The target is an HTH araC/xylS-type domain-containing protein from Solirubrobacterales.

Target sequence: MPAVRQATISQRTALYEDATEVVAREYASDLSLDEVARKIATSRRQLQRIYAEIGNTTFRDQLTQVRMERAAELLNQNGVTVREVANRVGYRQAAQFAKAFRVHHGMSPSEFRRR

Starting nanobody, numbered sequentially along the chain: QVQLQESGGGLVQAGGSLTLSCAVSGLILSVYGFGWFRQAPGKEREFVAAISKFTGVTYYTDSVKGRFTISRDNAKNTVFLQMNSLKPEDTAVYYCAATKVGRSVSISLTSAYDYWGQGTQVTVSS

A model of the two together, with the target as the first chain:
Amino acid sequence: MPAVRQATISQRTALYEDATEVVAREYASDLSLDEVARKIATSRRQLQRIYAEIGNTTFRDQLTQVRMERAAELLNQNGVTVREVANRVGYRQAAQFAKAFRVHHGMSPSEFRRR
Amino acid sequence: QVQLQESGGGLVQAGGSLTLSCAVSGLILSVYGFGWFRQAPGKEREFVAAISKFTGVTYYTDSVKGRFTISRDNAKNTVFLQMNSLKPEDTAVYYCAATKVGRSVSISLTSAYDYWGQGTQVTVSS
């Protein structure tokens, strides 16, 4: 019985890492929890549990944080507008992007670029 | 049991280099972000560097940018702080810490970190 507990944790950790990799590749798309679950061959319900129990997070929170970190990298580059950065990281509306960016980074995208 | 164990501290001349290591056990490195903090005598513990849990993006306090590099090796369960061009002002106890928090606004705050090492002394002589 001890080995069952460790094997289960290892299996769920591997699924979490697989989910994280899907998010890292596909964050710019209209990615859903259902789509990630399908890609890594698990159920939506199991994936929610894996995010909560292994990752101490949610799919939506992870996706947002990945998008915000990638947005900051893009804002440091020449030749892209804030609206274009928002679009490249998967936001359709610049206002929603700016709100999430401020929550994650503590300042607006325009303020971040000026620093 | 979660353990963070720093090593690599010591006495070094100004202009020198040190590499700090943080051996991590009892955690899945890919689930956590990591930070280095330091505390000089008579001062509050201050943020030095962090590496985010999701993307591996690095953050630095202004006084160490260009001189210090945080990195991690998930296969070795180890977090590193490469410190170059050391100054007497860098003298402090350095702490490794782990966080579940992913937001950059929080990654510099001591309150965001759940697990801490015991610290390693770095002394930079003039």

All structures and outcomes here are computed, so every effect on binding is a prediction that no experiment has checked.

What happens when the binder's CDR3 loop takes the swap G102P?

Result: The design ranks far worse than the start. G102 only grazes the target's Q65, E69 and H104, yet with proline there the binder can no longer be placed confidently on the target. Glycine allows backbone angles that proline's ring forbids, so the loop may depend on that freedom. The starting sequence remains the working design.

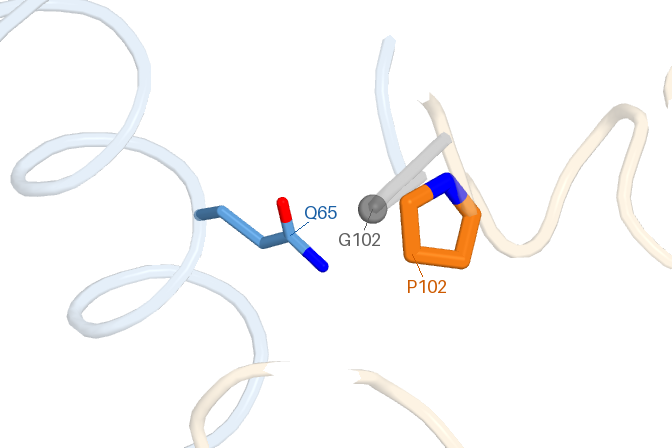
G102P beside the target's Q65, with the old side chain in gray, the new one in orange and the target residue in blue. These views use one predicted model apiece and draw its polar contacts as dashes; the discussion ignores those that don't recur across predictions.

How does the binder fare with S104Q, a little further along CDR3?

Result: Predicted affinity falls sharply, and the swap is dropped. The binder's S104 pairs backbone to backbone with the target's H104, while its hydroxyl hydrogen-bonds to the H104 backbone and to neighboring H105. With glutamine, no reliable binding arrangement emerges. Glutamine can form hydrogen bonds too, but it is probably too long for a spot where the chains run so close.

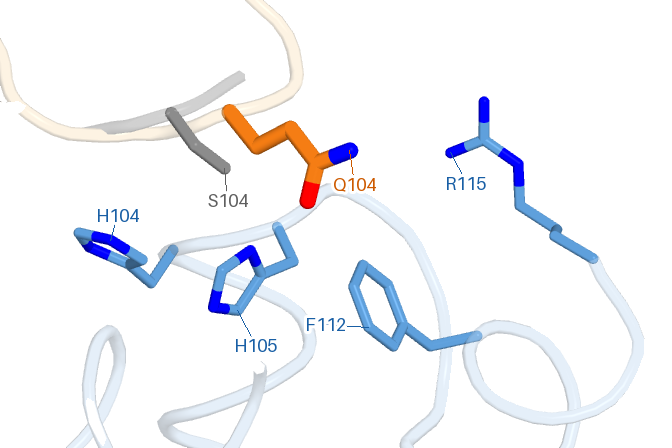
S104Q with the target's H104, H105, F112 and R115.

What does V31A do in CDR1?

Result: This design ranks far better and becomes the working design. The binder's V31 rests against the target's Y16, I54 and G55, whereas A31 keeps only G55. New contacts appear elsewhere: binder I28 reaches target I54, binder K53 hydrogen-bonds to the backbone of target G55, and the backbone of binder R103 bonds to target Q65. A plausible reading is that trimming valine to a methyl group lets the surrounding loops settle more snugly.

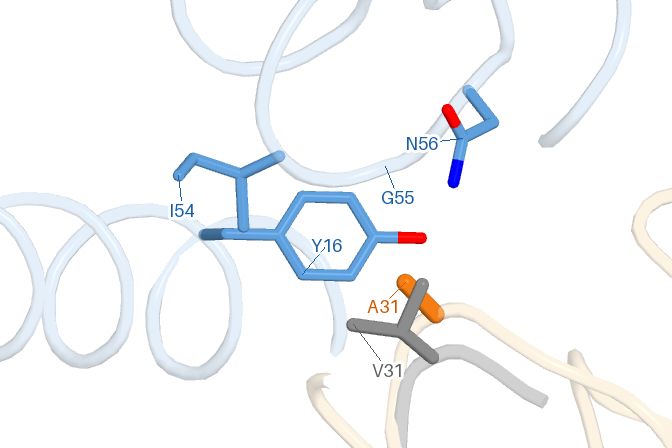
V31A among the target's Y16, I54, G55 and N56.

With A31 in place, what comes of S104G in CDR3?

Result: Predicted affinity rises, and the working design now carries both V31A and S104G. Serine's hydrogen bonds to the target's H104 and H105 disappear, leaving glycine just brushing H104. Binder R103 trades its backbone bond to target Q65 for packing against that residue and loses touch with target V103, while binder F54 leaves target T57.

These changes are mostly losses and do not explain the gain. Taken with S104Q, they suggest that a small, flexible residue suits this position more than a hydrogen-bonding side chain does.

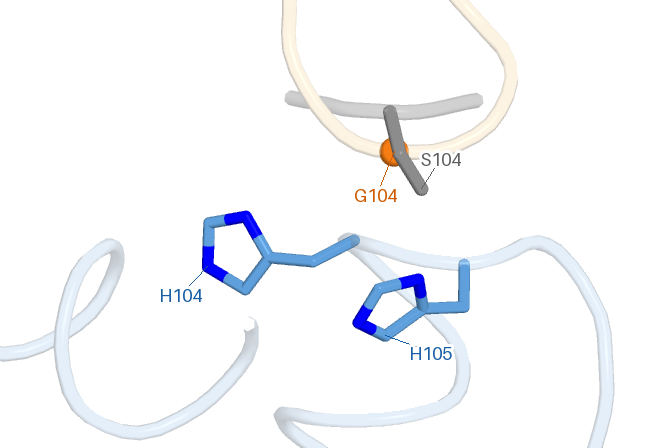
S104G next to the target's H104 and H105.

How does G102P behave in this updated working design?

Result: It ranks far worse, so G102 stays. The glycine has no lasting target contact here, and proline only skims the target's Q65 and E69. The losses lie elsewhere: binder T55 gives up its backbone hydrogen bond to target E69, binder V57 comes off E69, and binder R103 comes off Q65. Proline is costly in both backgrounds, which fits a role for G102 in shaping the loop.

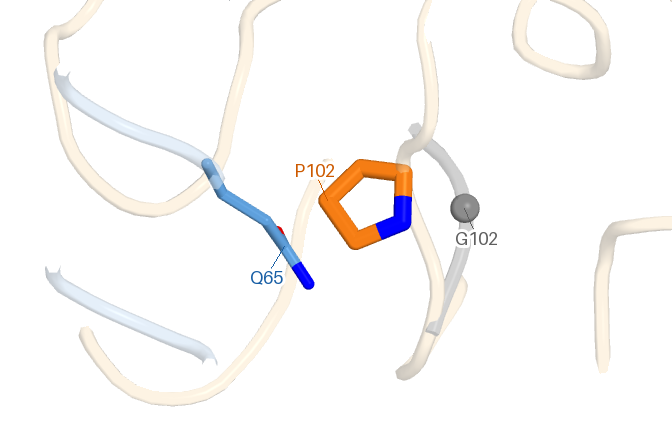
G102P in the updated design, near the target's Q65.

What is the effect of K53R, which exchanges one positive side chain for another in CDR2?

Result: Predicted affinity drops steeply, and lysine is kept. Both residues hydrogen-bond to the backbone of the target's G55. With arginine, binder F54 gains contact with target T57, but the backbone of binder T55 loses its bond to target E69. The broader guanidinium group may nudge CDR2 out of position even while preserving the local bond.

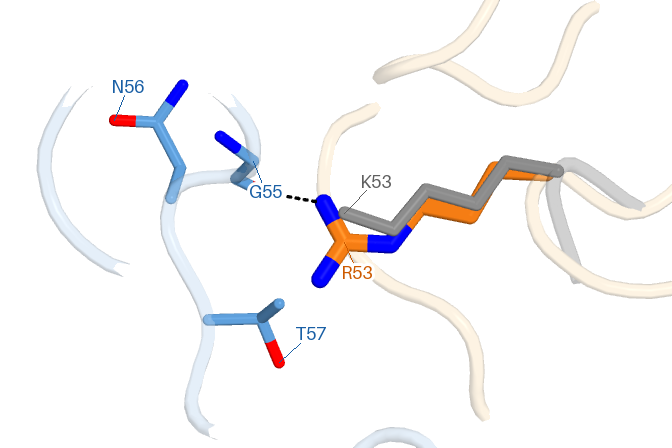
K53R alongside the target's G55, N56 and T57.

How does the design respond to I28Y in CDR1?

Result: It ranks far below the working design, which retains I28. Isoleucine lies against the target's T13 and I54. Tyrosine keeps both, adds target Y16 and hydrogen-bonds to target E17, while binder F54 picks up target T57. However, binder S30 loses its hydrogen bond and its packing with E17. The larger ring seems to win its contacts at a neighbor's expense.

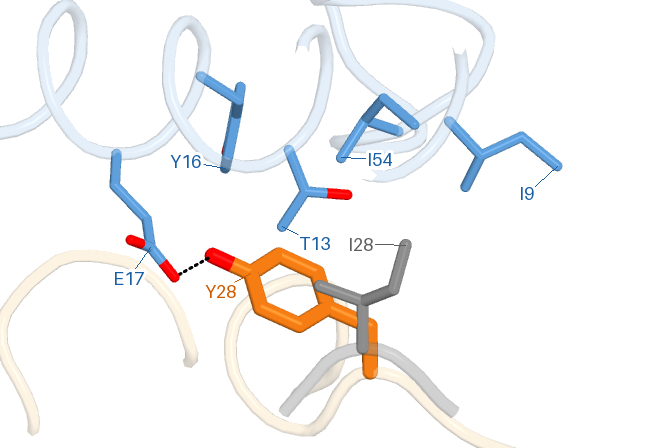
I28Y with the target's I9, T13, Y16, E17 and I54.

What follows from S52I in CDR2?

Result: The design ranks much worse and is set aside. The binder's S52 hydrogen-bonds to the target's E69, and the isoleucine version has no dependable placement on the target. Replacing a small hydroxyl with a branched hydrocarbon removes a partner for the glutamate and probably crowds its charged end.

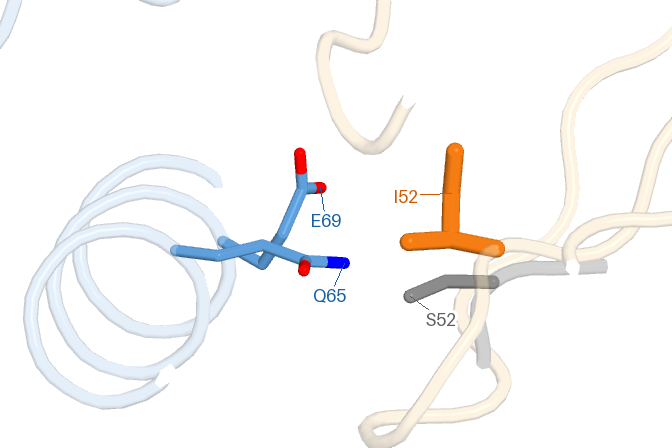
S52I near the target's Q65 and E69.

Where does Y59M, at the far end of CDR2, leave the binder?

Result: Predicted affinity falls a long way, so the swap is not kept. The binder's Y59 makes only glancing contact with the target's E69, and methionine makes no consistent target contact. The backbone bond from binder T55 to E69 goes, as does the packing of binder V57 on E69 and of binder R103 on target Q65. Tyrosine may be supporting the residues that meet the target directly.

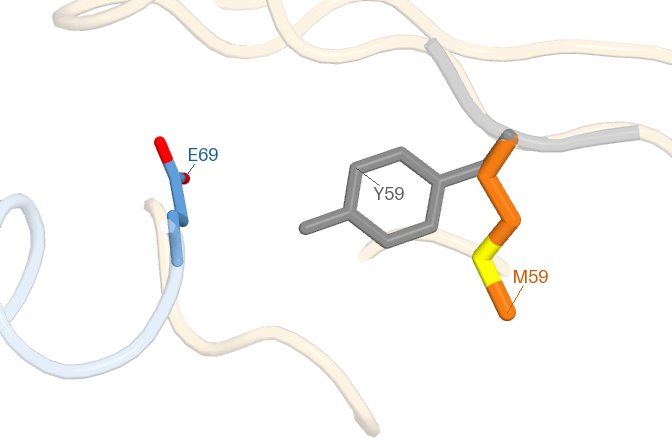
Y59M and the target's E69.

What does the CDR2 swap T55Q bring?

Result: It ranks far worse, and threonine stays. The binder's T55 nestles against the target's V66, E69 and R70, hydrogen-bonding to E69 through both backbone and side chain. With glutamine, the modeled complex becomes uncertain. Threonine holds its hydroxyl close to the backbone, a geometry that a longer polar side chain is unlikely to reproduce.

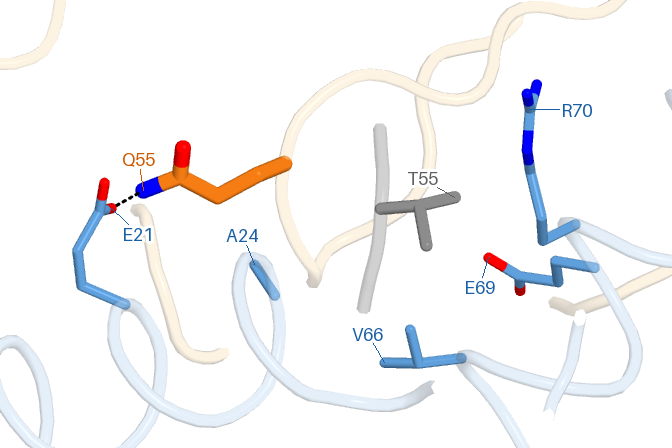
T55Q among the target's E21, A24, V66, E69 and R70.

How does Y59N, a small amide in place of the CDR2 tyrosine, compare?

Result: This design also ranks much worse and is dropped. Asparagine lacks tyrosine's light touch on the target's E69 and finds no stable contact of its own. Nothing else shifts at the interface, so the contacts leave the size of the fall unexplained.

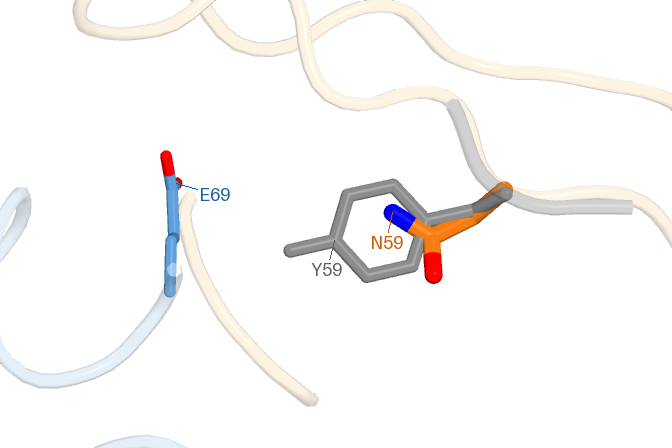
Y59N shown with the target's E69.

What about a negative charge at the same position, Y59D?

Result: Predicted affinity falls heavily, leaving the working design unchanged. Where tyrosine brushes the target's E69, aspartate holds no steady contact. Binder T55 loses its backbone bond to E69, and binder R103 parts from the target's Q65 and H104. Repulsion from E69 could contribute, but neutral replacements also do badly, so losing tyrosine is the likelier common cause.

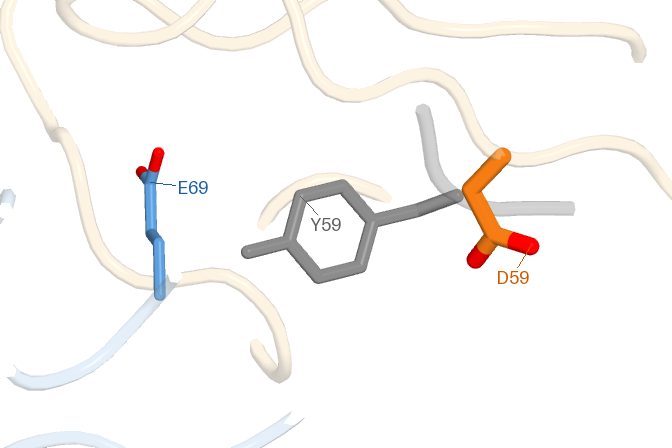
Y59D in relation to the target's E69.

How does T55H play out in CDR2?

Result: The design ranks far lower and is not carried forward. Threonine's close fit against the target's V66, E69 and R70 gives way to a complex that cannot be modeled with confidence. Histidine, like glutamine, is polar but larger, which suggests that this site needs compactness as well as hydrogen bonding.

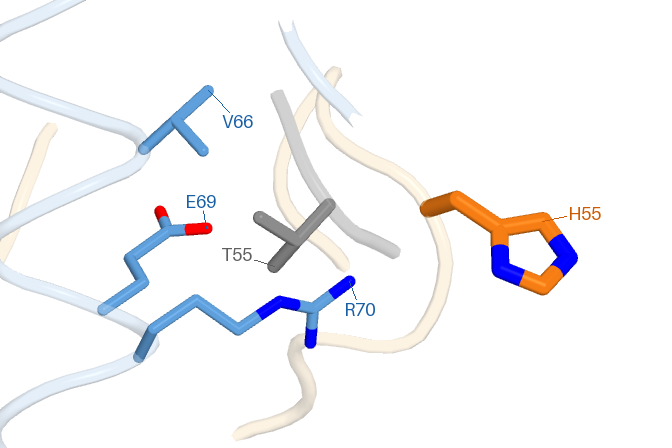
T55H laid onto the working design's pose, with the target's V66, E69 and R70.

What happens when S52K puts a positive charge into CDR2?

Result: Predicted affinity drops sharply, and S52 remains. Serine hydrogen-bonds to the target's E69, while the lysine design finds no convincing way to sit on the target. Lysine could in principle form a salt bridge with glutamate, but together with S52I this outcome points to a space that only fits a short side chain.

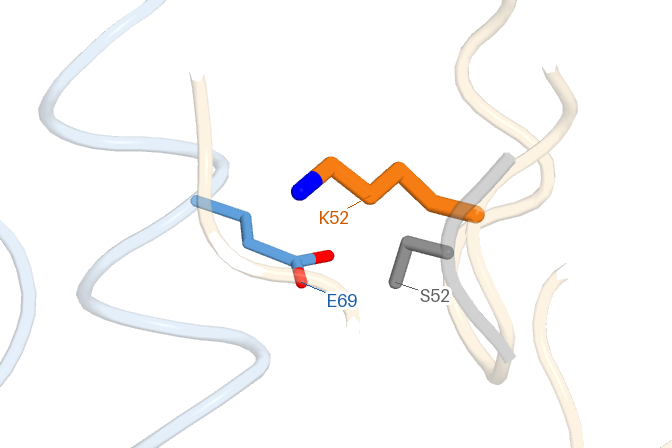
S52K beside the target's E69.

What does Y32R change in CDR1?

Result: It ranks far worse, so Y32 is retained. The tyrosine only just meets the target's N56, yet arginine leaves the binder's position in doubt. So faint a contact does not account for the loss. The ring may instead help organize the binder's own loops.

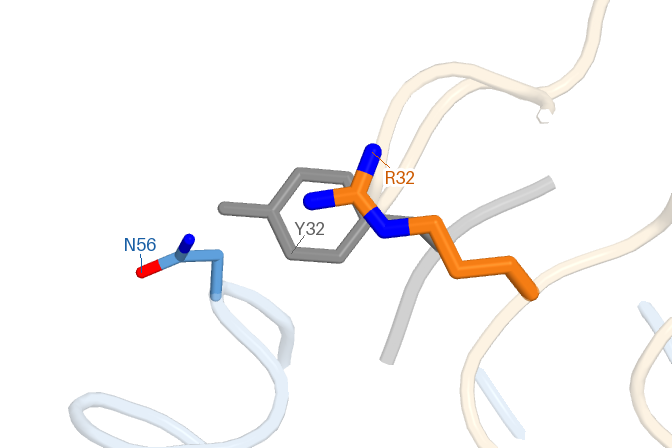
Y32R close to the target's N56.

How does a different aromatic ring fare in CDR2, with Y59H?

Result: The design ranks much worse and is set aside. Histidine does not maintain tyrosine's slight contact with the target's E69. Binder F54 gains packing on target V66, but binder T55 loses its backbone bond to E69 and binder V57 no longer rests there. With methionine, asparagine, aspartate and histidine all falling short, tyrosine's particular size and shape appear to matter.

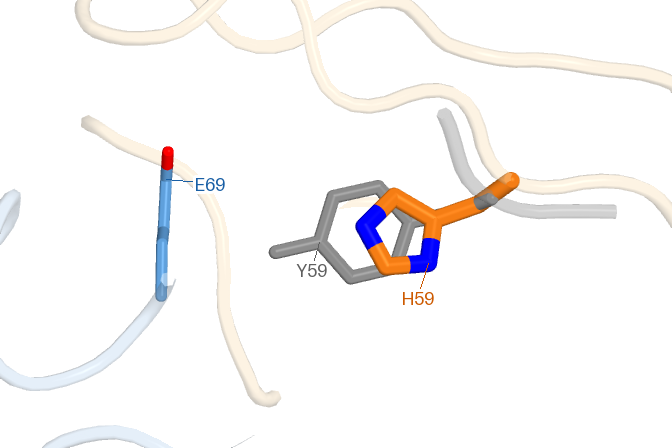
Y59H together with the target's E69.

The best design overall carries V31A and S104G. It ranks far better than the start, and its interface is predicted with confidence.

Final sequence: QVQLQESGGGLVQAGGSLTLSCAVSGLILSAYGFGWFRQAPGKEREFVAAISKFTGVTYYTDSVKGRFTISRDNAKNTVFLQMNSLKPEDTAVYYCAATKVGRGVSISLTSAYDYWGQGTQVTVSS

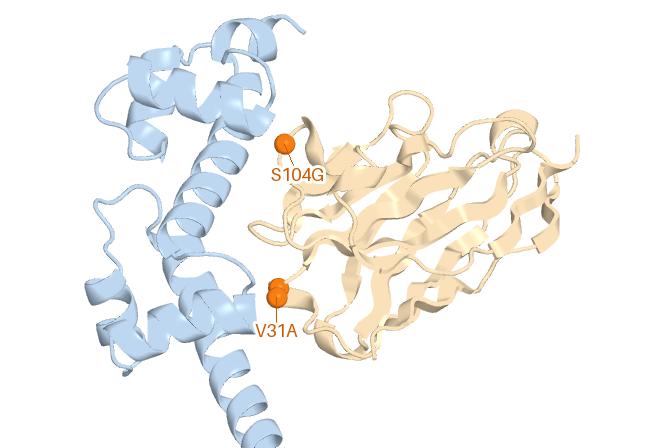
The whole final complex, with the target in pale blue, the binder in pale orange and the V31A and S104G sites as orange spheres.

The predictions favor a binder that surrounds the target's E69 with compact CDR2 side chains: hydroxyls at S52 and T55 for hydrogen bonds, and V57 for packing. Nearby, they prefer lysine to arginine at binder position 53, bonded to the backbone of target G55, while binder F54 lies against the target's Q62 and Q65.

In CDR1, they favor a small A31 against target G55, an aliphatic I28 on target T13 and I54, and S30 left free to bond with target E17. In CDR3, they favor glycine at 102 and 104. That loop's contacts come from K100 on target N56, R103 on target Q65 and H104, and V105, which pairs with the backbone of target H104 and rests on target H105.

The swaps to avoid, by these predictions, are bulkier residues at binder positions 28, 31, 52, 55 and 104, proline at 102, and replacements for Y32 or Y59, which seem to matter far more than their faint target contacts suggest.